Student: What surface does this minibinder cover on its target, a bacterial HD domain-containing protein?

The target sequence is: MAWTGIHGVGHWARVLDAGLRVASVTGADPEVVSLFALFHDACRVNDGHDPRHGARGAELAAALLGPRFDGRPDLLRTLVRACACHTDGCRDQDATVGTCWDADRLDLLRVGIRPSPHKLCTDAARDPAVLAWANDRARRGHLPAFARASWLLNDLRGVD

The starting binder is: MSKEQEVAEKIVDYLLRAYRSGAEDRDERLEEAMVLFYEFVQNRDSPSLEELADRIDEALRKL

Predicted structure:
């Protein structure tokens, strides 16, 4: 799977950026939101039909991060649920799970699907300004500043 | 703790500390964490984990 593709680092970076923006309003746990951005698609094996990648990402997160969540099992369960179920089209009233899923869904226009406000979990993500901002970034394939590293530039070398 | 868990924990720690830092170079550090995580996922079961661990240790030392 290409790291510059529709499920690559650019997508992860936009999910992180959007997730933290939405979390600032919803009060979602920024650690879980950040880890969701890393793990939700980490175990994809293709850009197409891969119905179990959320479950595999959740299993990887649980396998690798157990010690980090010692004494905070609720947060690990939240991360696992956010990753495992992120493609099911569901909504969740939990502020952190809802923020995670909205962060991912706000990037749908990268694949030609305009996010439907009624399928978003949080009022923060349904804000027309947030939707417009996220849709513009997804449409243009925007890379937040922190994702435009020399590593990406080395792979895009040949543009002048 | 396995080598995979050690490396993953270091990347996560770096990401979260970079996020909390509030420094002007926060975005560059978040990017580095993201790149390290991508490389980790591609090389989970290979000798390159030691190289990744060394790179992460260097990044953490600079925080």
């Amino acid at each position: 799977m290409a790291w510059t593709g529709i499920h690559g680092v650019g997508h992860w970076a936009r999910v992180l950026d959007a997730g933290l923006r939405v979390a600032s309003v919803t009060g979602a746990d920024p650690e879980v939101v950040s880890l969701f951005a890393l793990f939700h698609d980490a175990c994809r094996v293709n850009d197409g039909h891969d119905p179990r990648h959320g479950a595999r990402g959740a299993e990887l997160a649980a396998a690798l991060l157990g010690p980090r969540f010692d004494g905070r099992p609720d947060l690990l369960r939240t991360l696992v649920r956010a990753c495992a179920c992120h493609t099911d089209g569901c909504r969740d009233q939990d502020a952190t799970v809802g923020t995670c899923w909205d962060a991912d869904r706000l990037d749908l226009l990268r694949v030609g699907i305009r996010p439907s406000p009624h399928k978003l979990c949080t009022d923060a993500a349904r804000d027309p300004a947030v939707l417009a901002w996220a849709n513009d970034r997804a449409r243009r394939g925007h890379l937040p500043a922190f994702a435009r590293a020399s590593w990406l530039l080395n792979d895009l070398r040949g543009v002048d | 703790m396995s080598k995979e868990q050690e490396v993953a924990e270091k990347i996560v720690d770096y990401l979260l500390r970079a996020y909390r830092s509030g420094a002007e170079d926060r975005d560059e550090r978040l990017e580095e964490a993201m790149v390290l995580f991508y490389e980790f996922v591609q090389n989970r079961d290979s000798p390159s984990l030691e190289e990744l661990a060394d790179r992460i240790d260097e990044a953490l030392r600079k925080l």

Tutor: It covers a mostly helical, hydrophobic surface. Its first helix lies against target Leu35, Leu64 and Arg68, and its second against target Trp3, Trp12, Leu38 and Phe39. The structures and binding changes are all computed from modelled interfaces, not measured. Each variant carries substitutions in the binder and is compared with the template, the best design so far.

Student: Is Val12 to Trp a gain-of-affinity substitution?

Tutor: No, predicted affinity falls sharply. Val12, in the first helix, rests against target Leu35 and Arg68. With tryptophan, the binder cannot be placed reliably, perhaps because the large ring lacks room there.

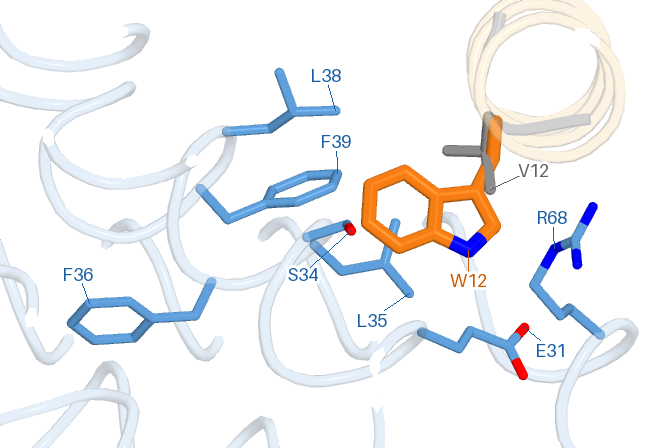
Val12 to Trp, laid onto the template's pose near target Leu35 and Arg68, with the old side chain gray, the new one orange and target residues blue. Here and below, any dashes link polar atoms that lie close in one sampled model; the description keeps to bonds found in a majority of the models.

Student: Does Phe40 to Ser leave binding intact?

Tutor: No, it severely impairs predicted binding. Phe40, in the second helix, covers target Leu64. The variant has no dependable binding position, plausibly because small, polar serine cannot replace that hydrophobic cover.

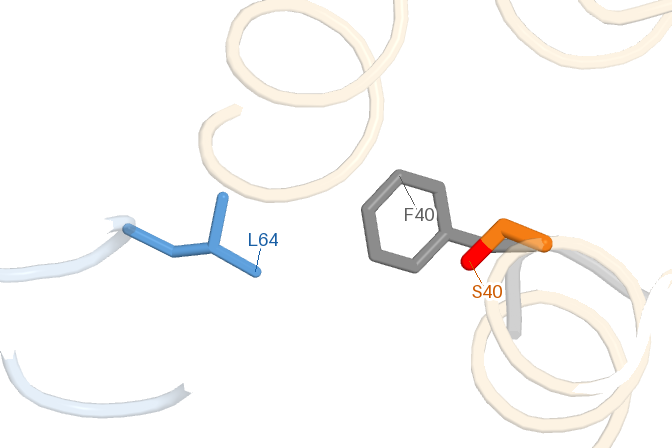
Phe40 to Ser beside target Leu64.

Student: Does Phe37 to Leu make this binder stickier to the target?

Tutor: No, it is predicted to be far less sticky. This second-helix ring sits among target Trp12, Leu38, Phe39 and Ala42. Leucine leaves the docking uncertain, suggesting that hydrophobicity without the ring's shape is insufficient.

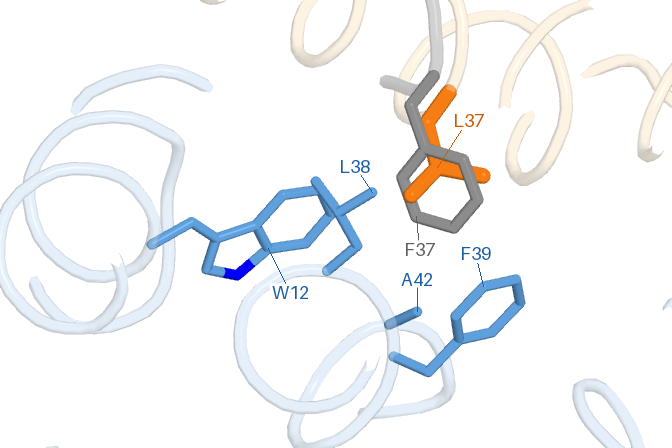
Phe37 to Leu among target Trp12, Leu38, Phe39 and Ala42.

Student: Do Glu4 to Asp and Leu36 to Tyr together bring a gain in affinity?

Tutor: Yes, predicted affinity improves, and this becomes the template. Position 4, in the first helix, only grazes target Leu64 either way, and position 36, in the second, has no lasting target contact. The binder shifts: its Val12, Leu30 and Glu31 gain target Leu65, Leu16 and Pro144, respectively, while its Met1 and Asp27 lose contacts. That reseating may help, but neither substitution can be credited alone.

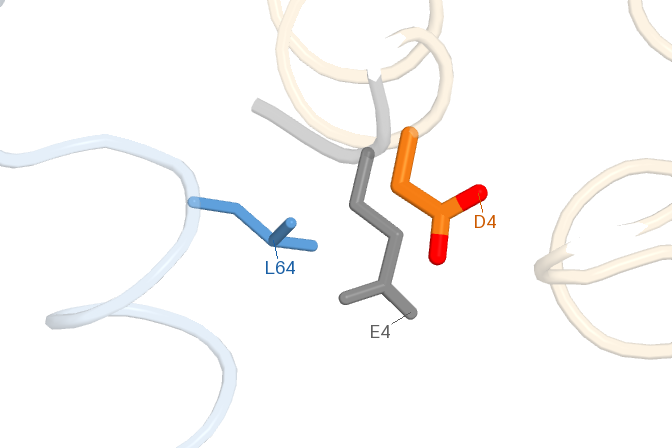
Glu4 to Asp beside target Leu64.

Student: Does Val41 to Ala leave binding intact?

Tutor: No, modelled binding is much weaker. Val41, late in the second helix, brushes target Ala42, and alanine loses that touch. It may leave a gap, though so faint a contact hardly explains so large a drop.

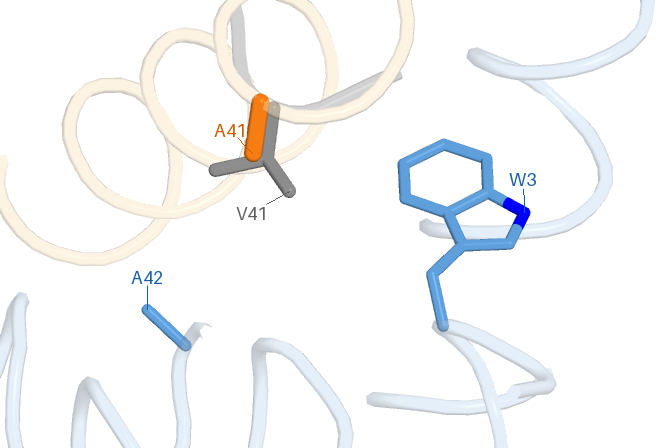
Val41 to Ala near target Trp3 and Ala42.

Student: Does Met34 to Leu make the binder stickier?

Tutor: Yes, it is predicted to be stickier, and Leu34 joins the template. This second-helix position keeps target Trp12, Ala13 and Leu16 but gives up Ala37 and Leu38, while binder Glu31 gains target Phe146. Leucine is less flexible than methionine and may settle against this patch at lower cost.

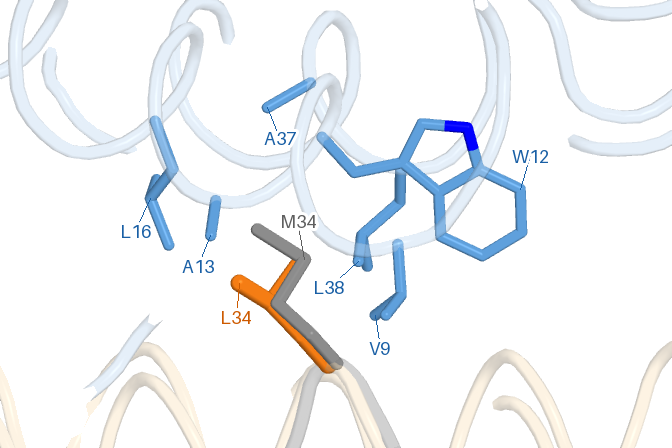
Met34 to Leu near target Trp12, Ala13, Leu16, Ala37 and Leu38.

Student: Is Leu15 to Phe with Gln42 to Trp a gain-of-affinity pair?

Tutor: No, it greatly reduces computed affinity. Leu15, in the first helix, meets target Leu38, and Gln42, in the second, skims target Met1. No trustworthy arrangement emerges for the variant. Either larger ring could crowd the interface, and their effects cannot be separated.

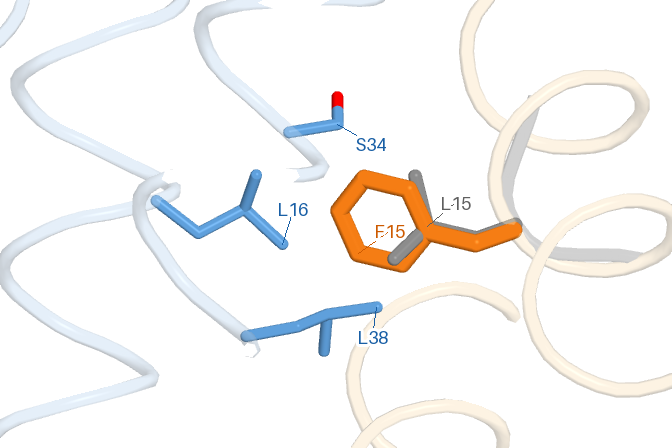
Leu15 to Phe, laid onto the template's pose near target Leu16, Ser34 and Leu38.

Student: Does Phe37 to Tyr leave binding intact?

Tutor: No, predicted binding suffers badly, and the binder's placement becomes uncertain. Tyrosine adds only a hydroxyl, but the pocket formed by target Trp12, Leu38, Phe39 and Ala42 may offer it neither room nor a hydrogen-bond partner.

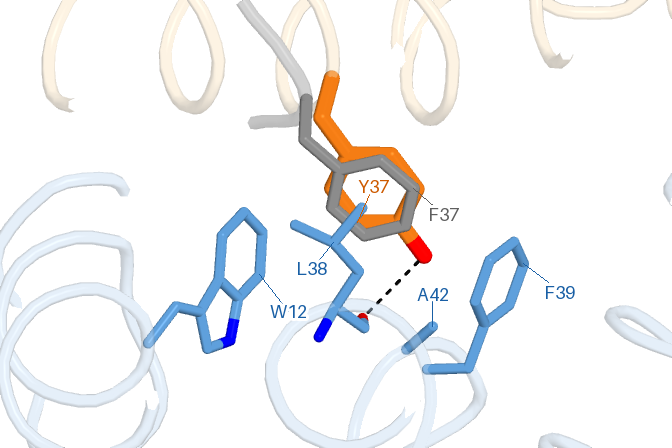
Phe37 to Tyr among target Trp12, Leu38, Phe39 and Ala42.

Student: Does Phe37 to Leu make the current template stickier?

Tutor: No, it is again far less sticky in the prediction, with no reliable docking. The substitutions adopted since the start apparently do not lessen the need for phenylalanine in that pocket.

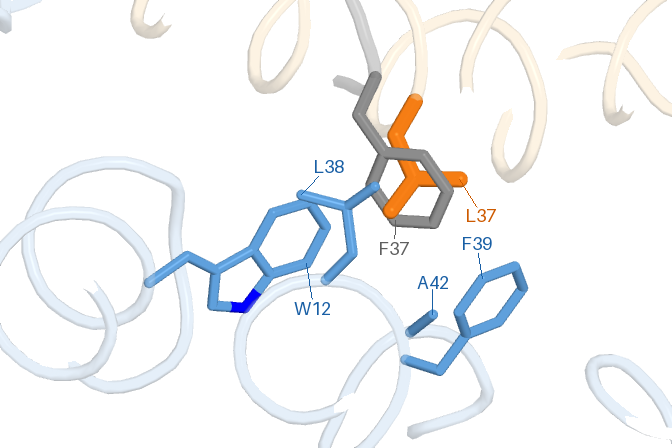
Phe37 to Leu with target Trp12, Leu38, Phe39 and Ala42 around it.

Student: Is Arg44 to Asp a gain-of-affinity substitution?

Tutor: No, expected affinity drops steeply. Arg44, in the loop after the second helix, lightly touches target Leu60 and Leu64. Aspartate holds no steady contact, and binder Leu34 loses target Trp12 amid other rearrangements. Shortening the side chain and reversing its charge may unsettle the fit, but the local contacts explain little.

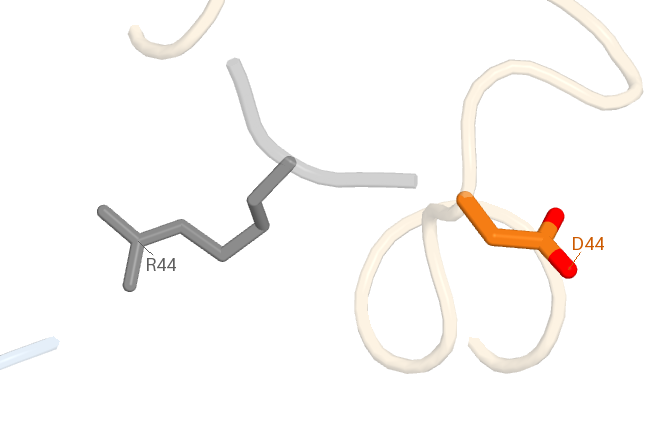
Arg44 to Asp, with the old binder laid onto the new pose and no target residue close enough to draw.

Student: Does Val35 to Phe leave binding intact?

Tutor: Yes, predicted binding is essentially untouched, and the template keeps valine. This second-helix position contacts target Trp3 and Trp151 either way and trades target Phe146 for Val9, which looks like an even exchange of hydrophobic partners.

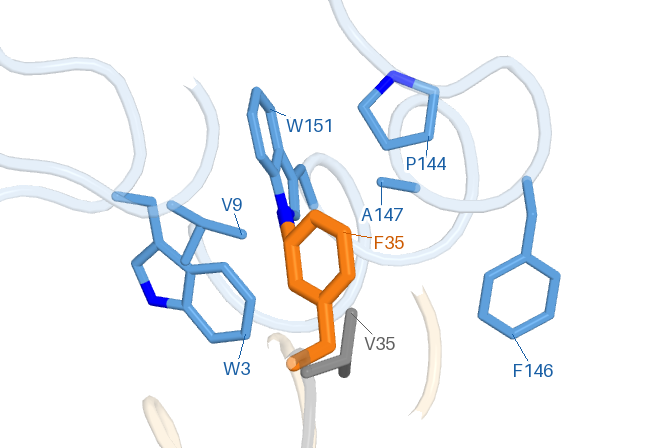
Val35 to Phe near target Trp3, Val9, Phe146 and Trp151.

Student: Does Val41 to Leu make the binder stickier?

Tutor: Yes, it is modelled as stickier, so Leu41 is carried forward. Where valine scarcely reaches target Ala42, leucine presses against both Ala42 and Trp12. Together with the alanine result, this suggests a hydrophobic space that the longer side chain fills better.

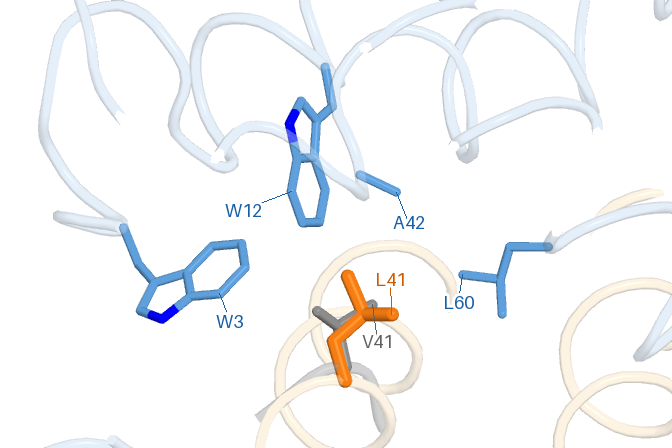
Val41 to Leu near target Trp3, Trp12, Ala42 and Leu60.

Student: Do Glu9 to Ala and Phe40 to Leu together raise affinity?

Tutor: No, predicted affinity is much lower. Alanine removes the salt bridge from first-helix Glu9 to target Arg68, and leucine barely reaches target Leu64, which Phe40 covers. Either loss, or both, could be responsible.

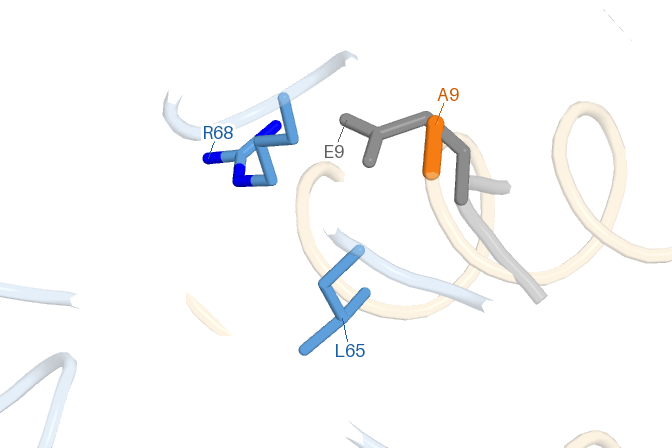
Glu9 to Ala near target Leu65 and Arg68.

Student: Does Leu15 to Tyr leave binding intact?

Tutor: No, it impairs predicted binding. Tyrosine keeps target Leu38, adds target Leu16 and Ser34, and hydrogen-bonds to that serine's backbone. Among changes elsewhere, binder Asp4 loses target Leu64 and binder Val35 loses target Trp151. Accommodating the ring may cost more than the new contacts repay.

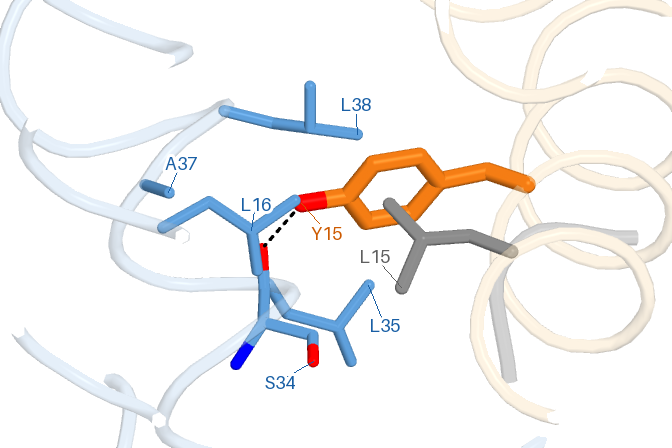
Leu15 to Tyr near target Leu16, Ser34 and Leu38.

Student: Does Gln5 to Leu make the binder stickier?

Tutor: No, it is computed to be less sticky. Both side chains lie against target Leu64 from the first helix, but only glutamine hydrogen-bonds to the backbone of target Ala63. Losing that bond is the likely cost.

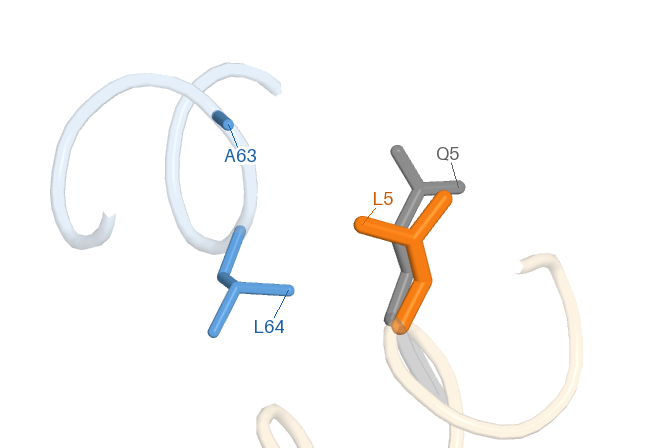
Gln5 to Leu beside target Ala63 and Leu64.

Student: Is Leu30 to Glu a gain-of-affinity substitution?

Tutor: No, it sharply reduces predicted affinity. Leu30, in the second helix, only skirts target Leu16 and Leu20, yet glutamate leaves no convincing binding position. A charge may be hard to accommodate beside those nonpolar side chains.

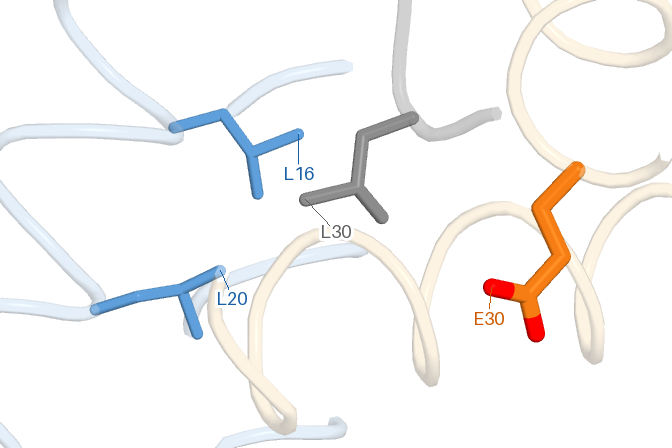
Leu30 to Glu, laid onto the template's pose near target Leu16 and Leu20.

Student: Does Leu15 to Trp leave binding intact?

Tutor: No, modelled binding is far weaker. Tryptophan retains target Leu38, reaches target Leu16 and hydrogen-bonds to target Ser34, while binder Arg20 gains a salt bridge to target Glu31. However, binder Leu34 loses target Ala13, and binder Asp4 loses target Leu64. As with tyrosine, the bulk may disturb the surrounding fit.

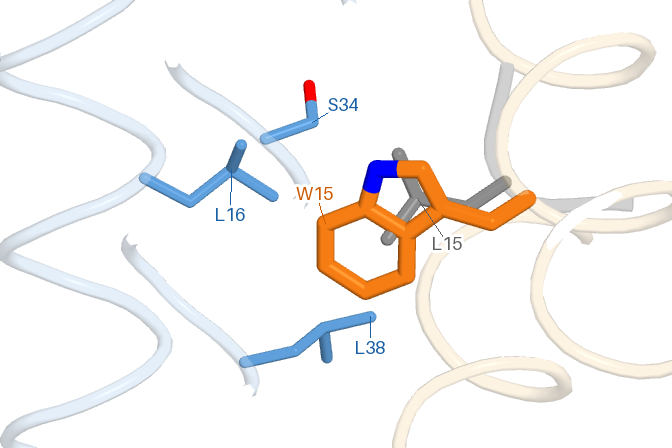
Leu15 to Trp near target Leu16, Ser34 and Leu38.

Student: Does Arg55 to Gln make the binder stickier?

Tutor: No, it is predicted to be about equally sticky, and arginine stays. Neither side chain steadily contacts the target from this third-helix position, and the contact changes elsewhere seem to balance out.

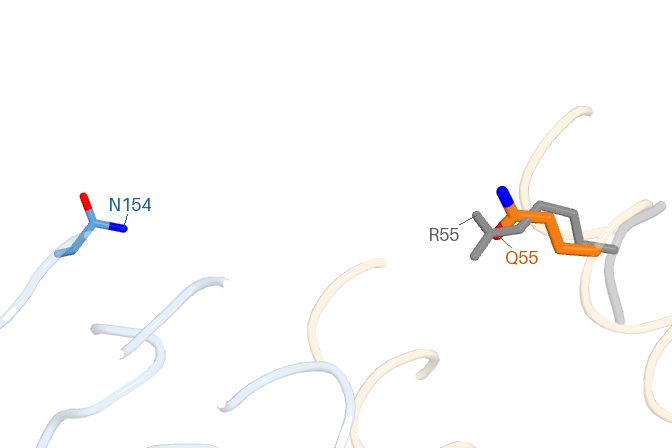
Arg55 to Gln near target Asn154.

Student: Is Glu39 to Leu a gain-of-affinity substitution?

Tutor: Yes, predicted affinity improves, and Leu39 enters the template. Glu39, in the second helix, has no stable target partner, whereas leucine nestles against target Leu153, Leu156 and Arg157. Binder Arg55 also gains a salt bridge to target Asp155. A nonpolar side chain probably suits those leucines better than a charged one.

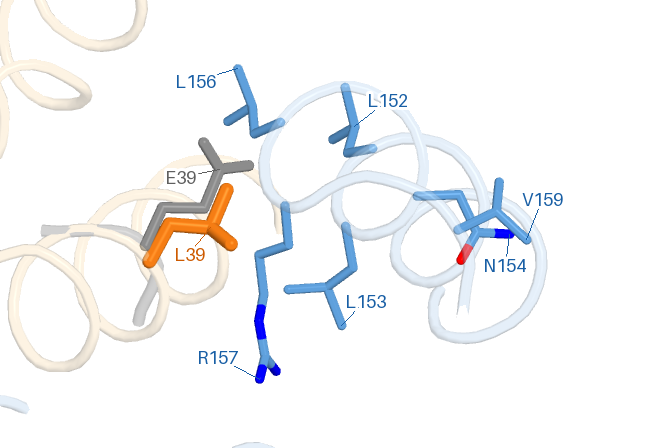
Glu39 to Leu near target Leu153, Leu156 and Arg157.

Student: Which design is best overall?

Tutor: The one combining Glu4 to Asp, Met34 to Leu, Leu36 to Tyr, Glu39 to Leu and Val41 to Leu. It is predicted to bind far better than the start, with a confidently modelled interface.

Its sequence is: MSKDQEVAEKIVDYLLRAYRSGAEDRDERLEEALVYFYLFLQNRDSPSLEELADRIDEALRKL

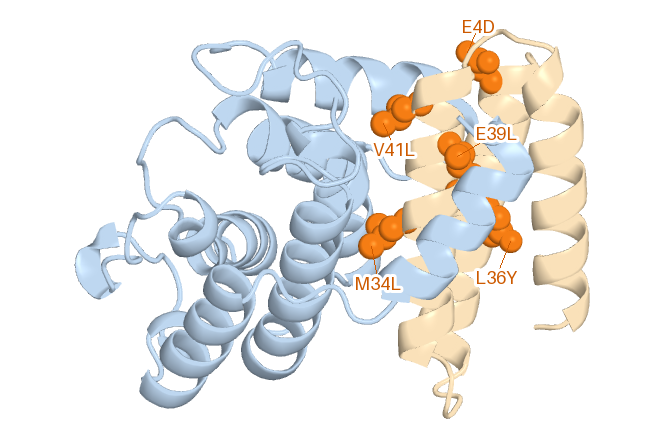
The final complex, with the target pale blue, the binder pale orange and side chains that differ from the start as orange spheres.

Student: What does this target want from a binder?

Tutor: The predictions favor a closely fitted hydrophobic face on the second helix. That means phenylalanine at binder position 37, among target Trp12, Leu38, Phe39 and Ala42, with leucines at 34 and 41 against target Trp12. Binder Phe40 covers target Leu64, and binder Leu39 extends the interface to target Leu153 and Leu156. Position 35 accepts valine or phenylalanine.

On the first helix, they favor modestly sized Val12 and Leu15, plus Gln5 for its hydrogen bond to target Ala63. Binder Glu9's salt bridge to target Arg68 seems worth keeping, though no variant isolates it.

In the binder, they argue against tryptophan at 12, bulky aromatics at 15, leucine or tyrosine at 37, serine at 40, alanine at 41, and acidic side chains at 30 or 44. Added contacts appear to help only when the side chain fits the available space.